Interviewer: The site on Tubby C 2, from Staphylococcaceae, mixes acidic and basic side chains across strands and loops. How does an antibody Fv fit a surface where a charge that suits one residue may repel its neighbor?

The target sequence is: MRHYYWELDKRHNKRNVYITDEADNRIGEVKLSNEAGFDEKNSYTFTFKDNDTYFLGLKKRRFKDMNVARYRMIFRGEKFKLRERKIHNIMNFRVDGIINETLYVFKENATGVVEMIKNNTIIGRITDDEIVLNDNAERYEISVLIMMYFMFKLYKREDIPLKKYL

The starting Fv, numbered sequentially along each chain, is: VH: EVQLVESGGGLVQPGGSLRLSCAASGFTSGYRAFHWVRQAPGKGLEWVASIGTSGSTSSYADSVKGRFTISADTSKNTAYLQMNSLRAEDTAVYYCARLGAHDSDSGVSKFFLYWGQGTLVTVSS VL: DIQMTQSPSSLSASVGDRVTITCRASQSIGNYLAWYQQKPGSAPSLLIYSASSLLSGVPSRFSGSRSGTDFTLTISSLQPEDFATYYCQQRSLFTPFTFGQGTKVEIK

Backbone model:
Amino acid sequence: MRHYYWELDKRHNKRNVYITDEADNRIGEVKLSNEAGFDEKNSYTFTFKDNDTYFLGLKKRRFKDMNVARYRMIFRGEKFKLRERKIHNIMNFRVDGIINETLYVFKENATGVVEMIKNNTIIGRITDDEIVLNDNAERYEISVLIMMYFMFKLYKREDIPLKKYL
Amino acid sequence: EVQLVESGGGLVQPGGSLRLSCAASGFTSGYRAFHWVRQAPGKGLEWVASIGTSGSTSSYADSVKGRFTISADTSKNTAYLQMNSLRAEDTAVYYCARLGAHDSDSGVSKFFLYWGQGTLVTVSS
Amino acid sequence: DIQMTQSPSSLSASVGDRVTITCRASQSIGNYLAWYQQKPGSAPSLLIYSASSLLSGVPSRFSGSRSGTDFTLTISSLQPEDFATYYCQQRSLFTPFTFGQGTKVEIK
């Protein structure tokens, strides 16, 4: 498992959310993003150090029956749909989607940690303190877990300490 | 009190190998990585390599990729730099360095706060 | 890759002089810049981090500032212990650690 960390820069009146690895290297940056058809306050990009950019956005709600959150992951010209799943009598965060022909599930576990599940196998987890992924995680897997954490915080209707730096 | 101590420098012929060590003491939790920074005689500073204390994550400057290997021994709180296929331009003082504590609320966690005294590597016929 | 261009490469000054050293980044790096002092035979030591923040214990005659991609280290009244080589270093974005080539401050 590889560990990644949130890095905040609050001392110069500009706010940045970076992700660093265990060797103190910055691997990428989270930013808010405006795209047509998406909620402008809940849509994000993650940009790796070579400018490779990944988008995760919350679709704008249209009707009363849109009580299920819908998301879209966009990178390298391809779009992938993800959506909230409501399990009967369970009040926890769950988002499912197919990215590159593979099923991903993002769900809150019993301790309130968000897990990333690839084909029924846990491949990562994320909290306010750390981000943990399999050693061979793809860039889109790293980026979607990080950006999905903001969607989890929105679901919990919590103040997002990290978002105030965006 | 925190301390970084480098060792293993010396004279070596071109094409030869050396292994440098950096022993850390007095560092508490909140420190993640070891860094090697070198300085050729009369020249400036150049970052060389970094490794996380777990030993699983490393990075290298382009000038040393494929020739140098960085490693860490968590039980000894020590990092190593294996230098192979040495060239005259690798002649330098090699410093071990670390960033400020990660759990600090200051910006020093982004810059080299701690330095060893360096170990000299001379690559000459 | 981010290039750090430091000027001048050397200067001569007298005790009491105001000294200014400039570092330019090849692209925007925000405030992710540090200044180091290095005396002969010694390792570098951190003076200023995040462009303008003095490390605890650094004398107040040292100051740092930023204008765009231009960064300045100023010594308001040079002291005998300030004769050294000074390096800027960026910790921005995607190049992990890039140093300027250094500025040697010599006694006149």
């Amino acid at each position: 498992m590889r560990h990644y960390y949130w890095e905040l820069d609050k001392r110069h009146n500009k706010r940045n959310v970076y992700i660093t690895d265990e060797a103190d290297n910055r691997i990428g940056e989270v930013k808010l993003s405006n795209e047509a058809g998406f909620d402008e306050k809940n849509s994000y990009t993650f940009t790796f150090k070579d400018n490779d950019t990944y988008f995760l956005g919350l679709k704008k709600r249209r009707f009363k029956d849109m009580n299920v959150a819908r998301y879209r992951m966009i990178f390298r010209g391809e779009k992938f749909k993800l959506r909230e799943r409501k399990i009967h009598n369970i009040m926890n965060f769950r988002v499912d989607g197919i990215i590159n022909e593979t099923l991903y599930v993002f769900k809150e576990n019993a301790t309130g940690v968000v897990e990333m599940i690839k084909n029924n196998t846990i491949i990562g987890r994320i909290t306010d303190d750390e981000i943990v992924l399999n050693d061979n995680a793809e860039r889109y897997e790293i980026s979607v877990l990080i950006m999905m954490y903001f969607m989890f915080k929105l679901y919990k209707r919590e103040d997002i300490p990290l978002k105030k730096y965006l | 009190e925190v301390q970084l101590v480098e060792s293993g420098g010396g004279l070596v012929q071109p094409g030869g190998s050396l292994r440098l060590s950096c022993a850390a003491s007095g560092f508490t939790s909140g420190y993640r990585a070891f860094h090697w920074v070198r300085q050729a005689p009369g020249k400036g500073l150049e970052w060389v390599a970094s490794i996380g204390t777990s030993g699983s994550t490393s990075s290298y400057a382009d000038s040393v990729k494929g020739r140098f290997t960085i490693s860490a021994d968590t039980s000894k709180n020590t990092a190593y730099l294996q230098m192979n296929s040495l060239r005259a331009e690798d002649t330098a003082v090699y410093y071990c360095a670390r960033l400020g504590a990660h759990d600090s609320d200051s910006g020093v966690s982004k810059f080299f706060l701690y330095w060893g005294q360096g170990t000299l590597v001379t690559v000459s016929s | 890759d981010i290039q750090m261009t430091q000027s001048p490469s050397s200067l001569s000054a007298s005790v009491g002089d105001r000294v200014t050293i400039t570092c330019r980044a090849s692209q925007s790096i925000g405030n992710y810049l540090a200044w180091y002092q290095q005396k002969p035979g010694s390792a570098p030591s951190l003076l200023i981090y995040s462009a303008s923040s003095l490390l605890s214990g650094v004398p107040s005659r040292f100051s740092g500032s930023r204008s765009g991609t231009d960064f300045t280290l100023t010594i308001s009244s040079l002291q005998p212990e300030d004769f050294a080589t000074y390096y800027c270093q960026q910790r921005s974005l995607f190049t992990p650690f890039t140093f300027g080539q250094g500025t040697k401050v010599e006694i006149k």

Designer: That depends on where each side chain sits. All structures and binding effects here are computed predictions, not experimental findings.

Interviewer: What does VL F94→S do?

Designer: It is predicted to weaken binding. This CDR-L3 phenylalanine lies against target K49, and serine probably offers too little nonpolar surface, though the variant has no reliable pose to inspect.

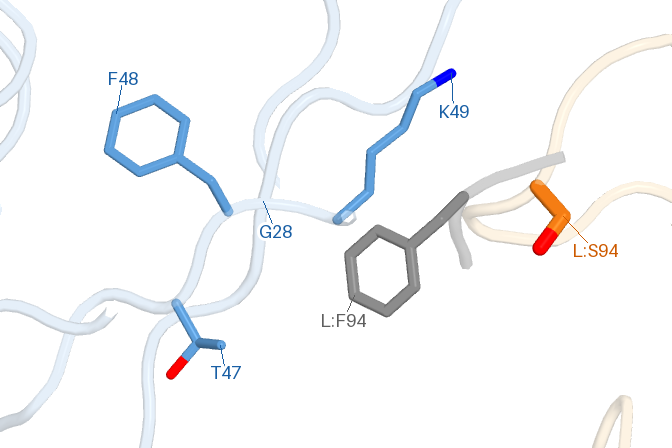
VL F94→S near target F48 and K49, with the old side chain gray, the new one orange and target residues blue. Throughout, dashed lines are the polar contacts of just the one model drawn; the text counts only contacts that most of the models share.

Interviewer: And VH T57→R + L99→I?

Designer: The calculation disfavors the pair. T57 in CDR-H2 rests on target D21, and L99 in CDR-H3 on target D24. Arginine near acids sounds attractive, but its bulk or isoleucine's branching may spoil the fit. The pose is uncertain, and neither edit is isolated.

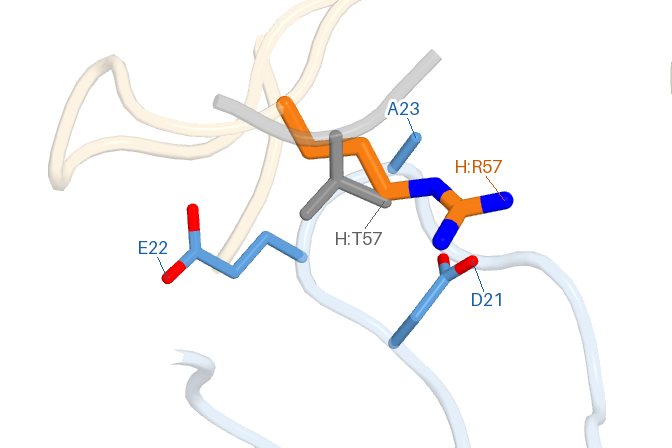
VH T57→R beside target D21, E22 and A23.

Interviewer: What about VH G52→S + D105→Y?

Designer: Predicted affinity falls. G52 grazes target E22 and A23, while D105 hydrogen-bonds through its backbone to target R11. Either larger side chain might crowd its loop, but no dependable pose shows this.

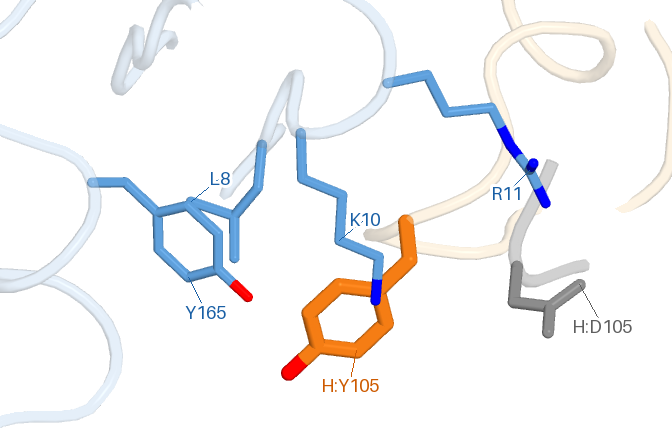
VH D105→Y, laid onto the earlier design's pose, near target K10 and R11.

Interviewer: How does VH R32→K fare?

Designer: It is predicted to be strongly deleterious, with no trustworthy pose. R32 in CDR-H1 packs against target Y5. Lysine keeps the charge, so arginine's flat guanidinium group, well suited to aromatic rings, may be what matters.

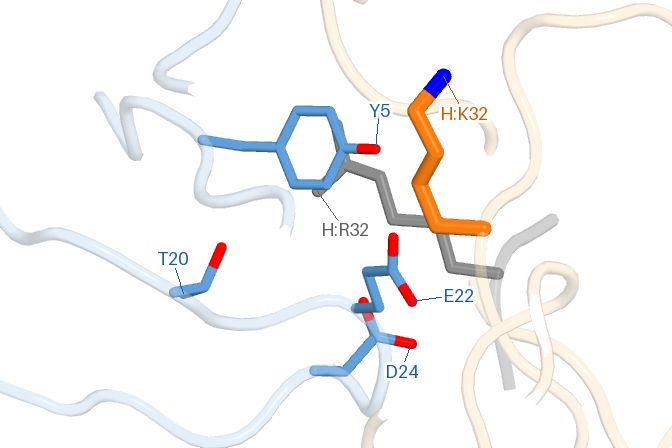
VH R32→K with target Y5, T20, E22 and D24.

Interviewer: And VH A33→V + G107→Y?

Designer: Together they are computed to be unfavorable. A33 nestles against target A23 and D24, and G107 just brushes target R11. Added bulk is a plausible cause, but the placement is unresolved and either edit could be responsible.

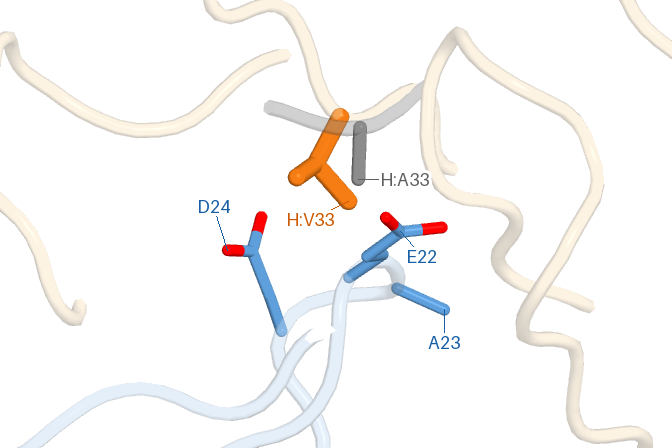
VH A33→V, laid onto the earlier design's pose, beside target E22, A23 and D24.

Interviewer: What happens with VL F94→L?

Designer: This is predicted to weaken binding, again without a clear pose. Since both leucine and serine fall short, the contact with target K49 may prefer a broad aromatic ring to a merely nonpolar side chain.

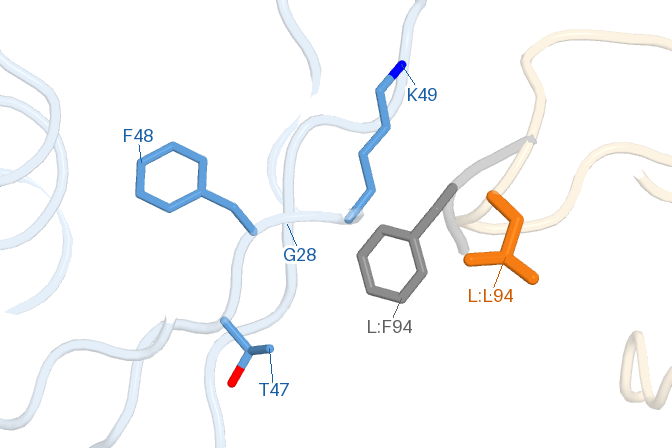
VL F94→L near target G28, T47, F48 and K49.

Interviewer: What about VL N31→D?

Designer: Predicted affinity rises, and this variant becomes the incumbent. The CDR-L1 asparagine only skims target H12, whereas the similarly sized aspartate forms salt bridges with target R11 and K14. VH D105 also gains one with target K10. These attractions apparently outweigh the nearby like charge of target D9.

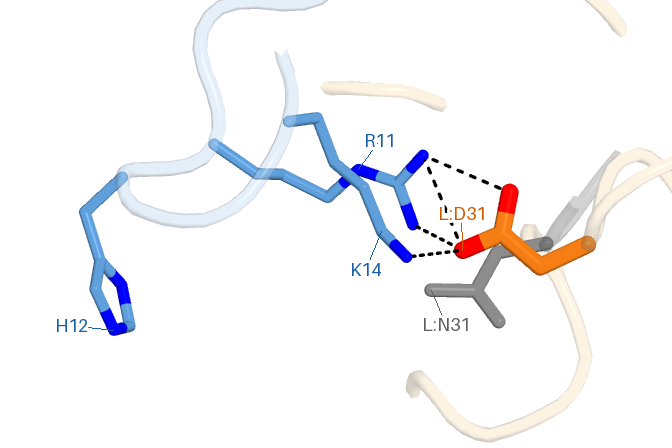
VL N31→D with target R11, H12 and K14.

Interviewer: And VL G30→D + S50→M on that incumbent?

Designer: The pair is predicted to be beneficial and is carried forward. G30 has no steady contact, but D30 forms a salt bridge with target K14 and a hydrogen bond to target N16. Position 50 in CDR-L2 shifts from grazing target R11 to grazing target D9. VL D31 escapes its repulsion with D9, although VL R66 now sits near the like charge of K14. The new acid is a plausible explanation, but methionine may contribute.

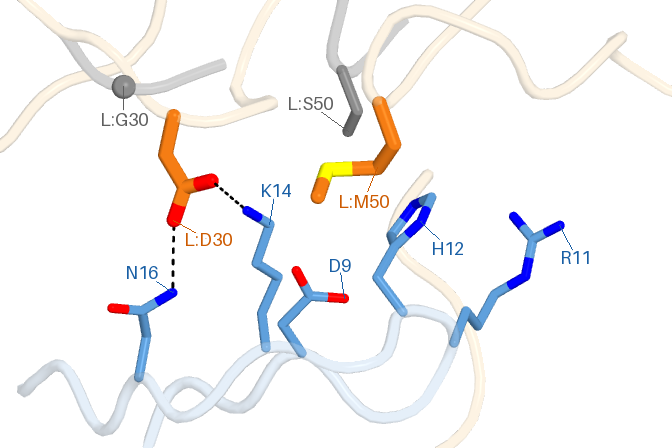
VL G30→D + S50→M with target D9, R11, K14 and N16.

Interviewer: How about VL Y32→L + L93→I?

Designer: Predicted affinity falls sharply. Y32 hydrogen-bonds to target N16 and packs against target Y18 and R26, while L93 lies on target R26, G28 and K49. Both replacements make only glancing contact, and VL D30 loses its bridge to target K14. Lost packing probably matters, though the blame cannot be divided.

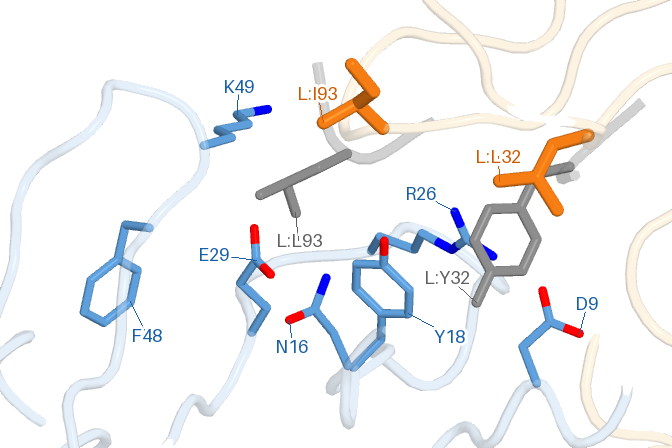
VL Y32→L + L93→I near target N16, Y18, R26 and K49.

Interviewer: What does VL D30→S + R91→S do?

Designer: It is disfavored by the calculation. S30 keeps only a hydrogen bond to target K14. R91 in CDR-L3 forms a salt bridge with target E7, hydrogen-bonds to the target D24 backbone and packs on target R26 despite their shared charge; S91 hardly reaches R26. Neighboring VL residues gain contacts, but hydrogen bonds to target L8, N16 and N25 disappear, so removing a repulsion seems insufficient compensation.

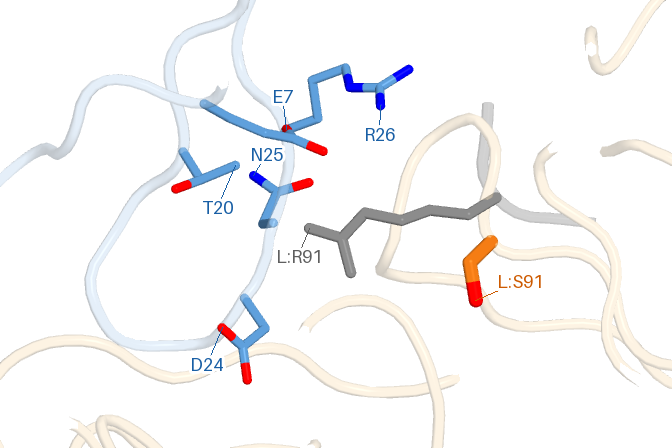
VL R91→S with target E7, D24 and R26.

Interviewer: And VH H35→S?

Designer: That edit is computed to be highly unfavorable. H35 both packs against and hydrogen-bonds to target D24. Serine is probably too short to do the same, although no credible pose emerges.

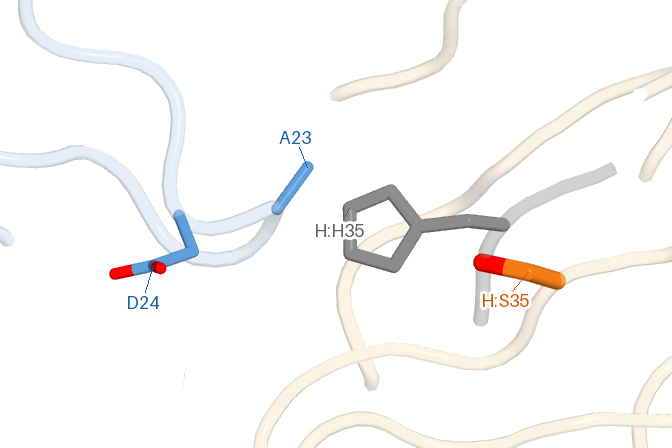
VH H35→S beside target A23 and D24.

Interviewer: What about VH R32→S + VL R91→G?

Designer: The combination is predicted to weaken binding greatly. S32 gives up target Y5 and only brushes target E22 and D24. G91 retains just the backbone hydrogen bond to target R26, and VH K110 loses its bond to target L8 while approaching R26's positive charge. Both arginines seem useful, but their effects are not separated here.

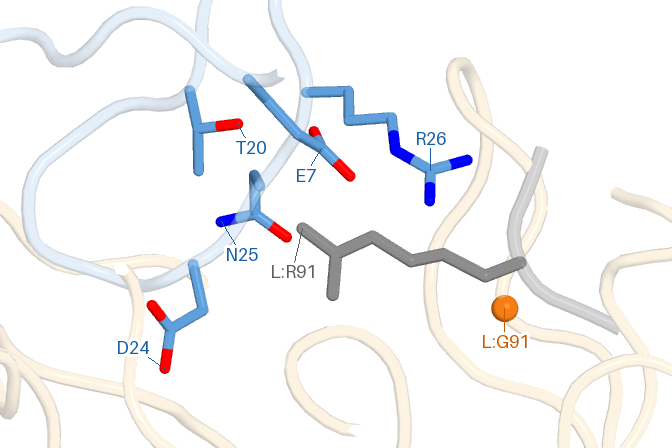
VL R91→G near target E7, D24 and R26.

Interviewer: How does VH T53→V + G107→D compare?

Designer: The calculation favors it, making it the new incumbent. Neither residue at 53 contacts the target steadily, nor does G107. D107 in CDR-H3, however, forms a salt bridge with target R11, packs on target D9 and K10, and hydrogen-bonds to the K10 backbone. VL D31 also settles against R11. These gains seem to outweigh repulsion from D9 and the loss of VL D30's bridge to target K14, though valine could help indirectly.

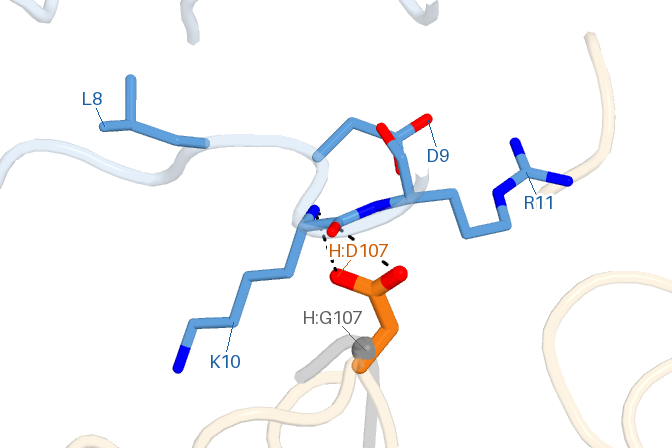
VH G107→D with target D9, K10 and R11.

Interviewer: And VL Y32→D?

Designer: It is predicted to be neutral, so the incumbent stays. Aspartate trades the hydrogen bond to target N16 and packing on target Y18 and R26 for a salt bridge with R26. The exchange appears roughly even, suggesting that the ring is replaceable when another interaction compensates.

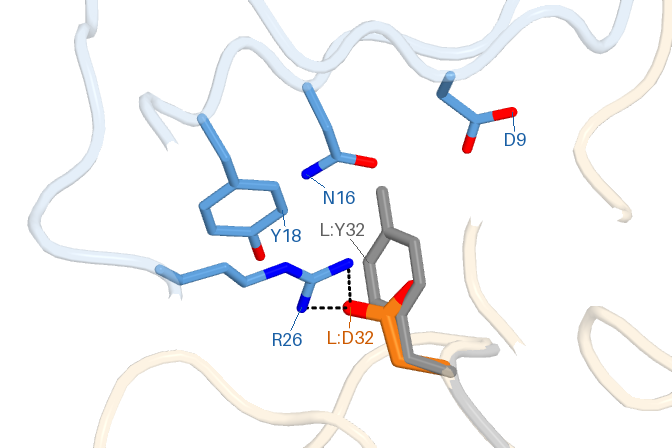
VL Y32→D near target N16, Y18 and R26.

Interviewer: Which design is best overall?

Designer: It carries VH T53→V + G107→D and VL G30→D + N31→D + S50→M. Its predicted binding is far better than the start's, with a confidently modelled interface in which VL M50 packs on target R11.

Its sequence is: VH: EVQLVESGGGLVQPGGSLRLSCAASGFTSGYRAFHWVRQAPGKGLEWVASIGVSGSTSSYADSVKGRFTISADTSKNTAYLQMNSLRAEDTAVYYCARLGAHDSDSDVSKFFLYWGQGTLVTVSS VL: DIQMTQSPSSLSASVGDRVTITCRASQSIDDYLAWYQQKPGSAPSLLIYMASSLLSGVPSRFSGSRSGTDFTLTISSLQPEDFATYYCQQRSLFTPFTFGQGTKVEIK

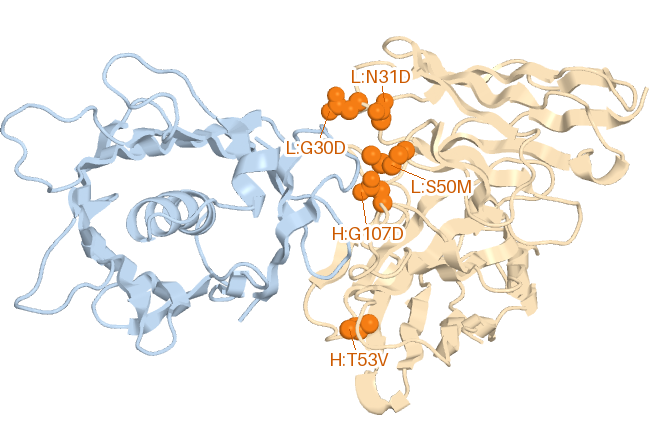
The final complex, with the target pale blue, the binder pale orange and side chains that differ from the start as orange spheres.

Interviewer: What does this target want from a binder?

Designer: The predictions favor acids facing the loop that holds target K10, R11 and K14, most clearly at VL 31 and, with paired edits, at VH 107 and VL 30. They favor keeping VH R32 against target Y5, VH H35 at target D24, and phenylalanine at VL 94. Combined edits also support VL R91 reaching target E7 and VL L93 packing along target R26 to K49. VH S54, S56 and S59 supply small hydrogen-bonding groups for target E22 and N25, and VL 32 accepts tyrosine or aspartate.

They argue against shortening the anchoring side chains, and more tentatively against adding bulk near target D21 to D24. Above all, avoid assuming that similar residues are interchangeable: lysine for VH R32 and leucine for VL F94 both lower predicted affinity.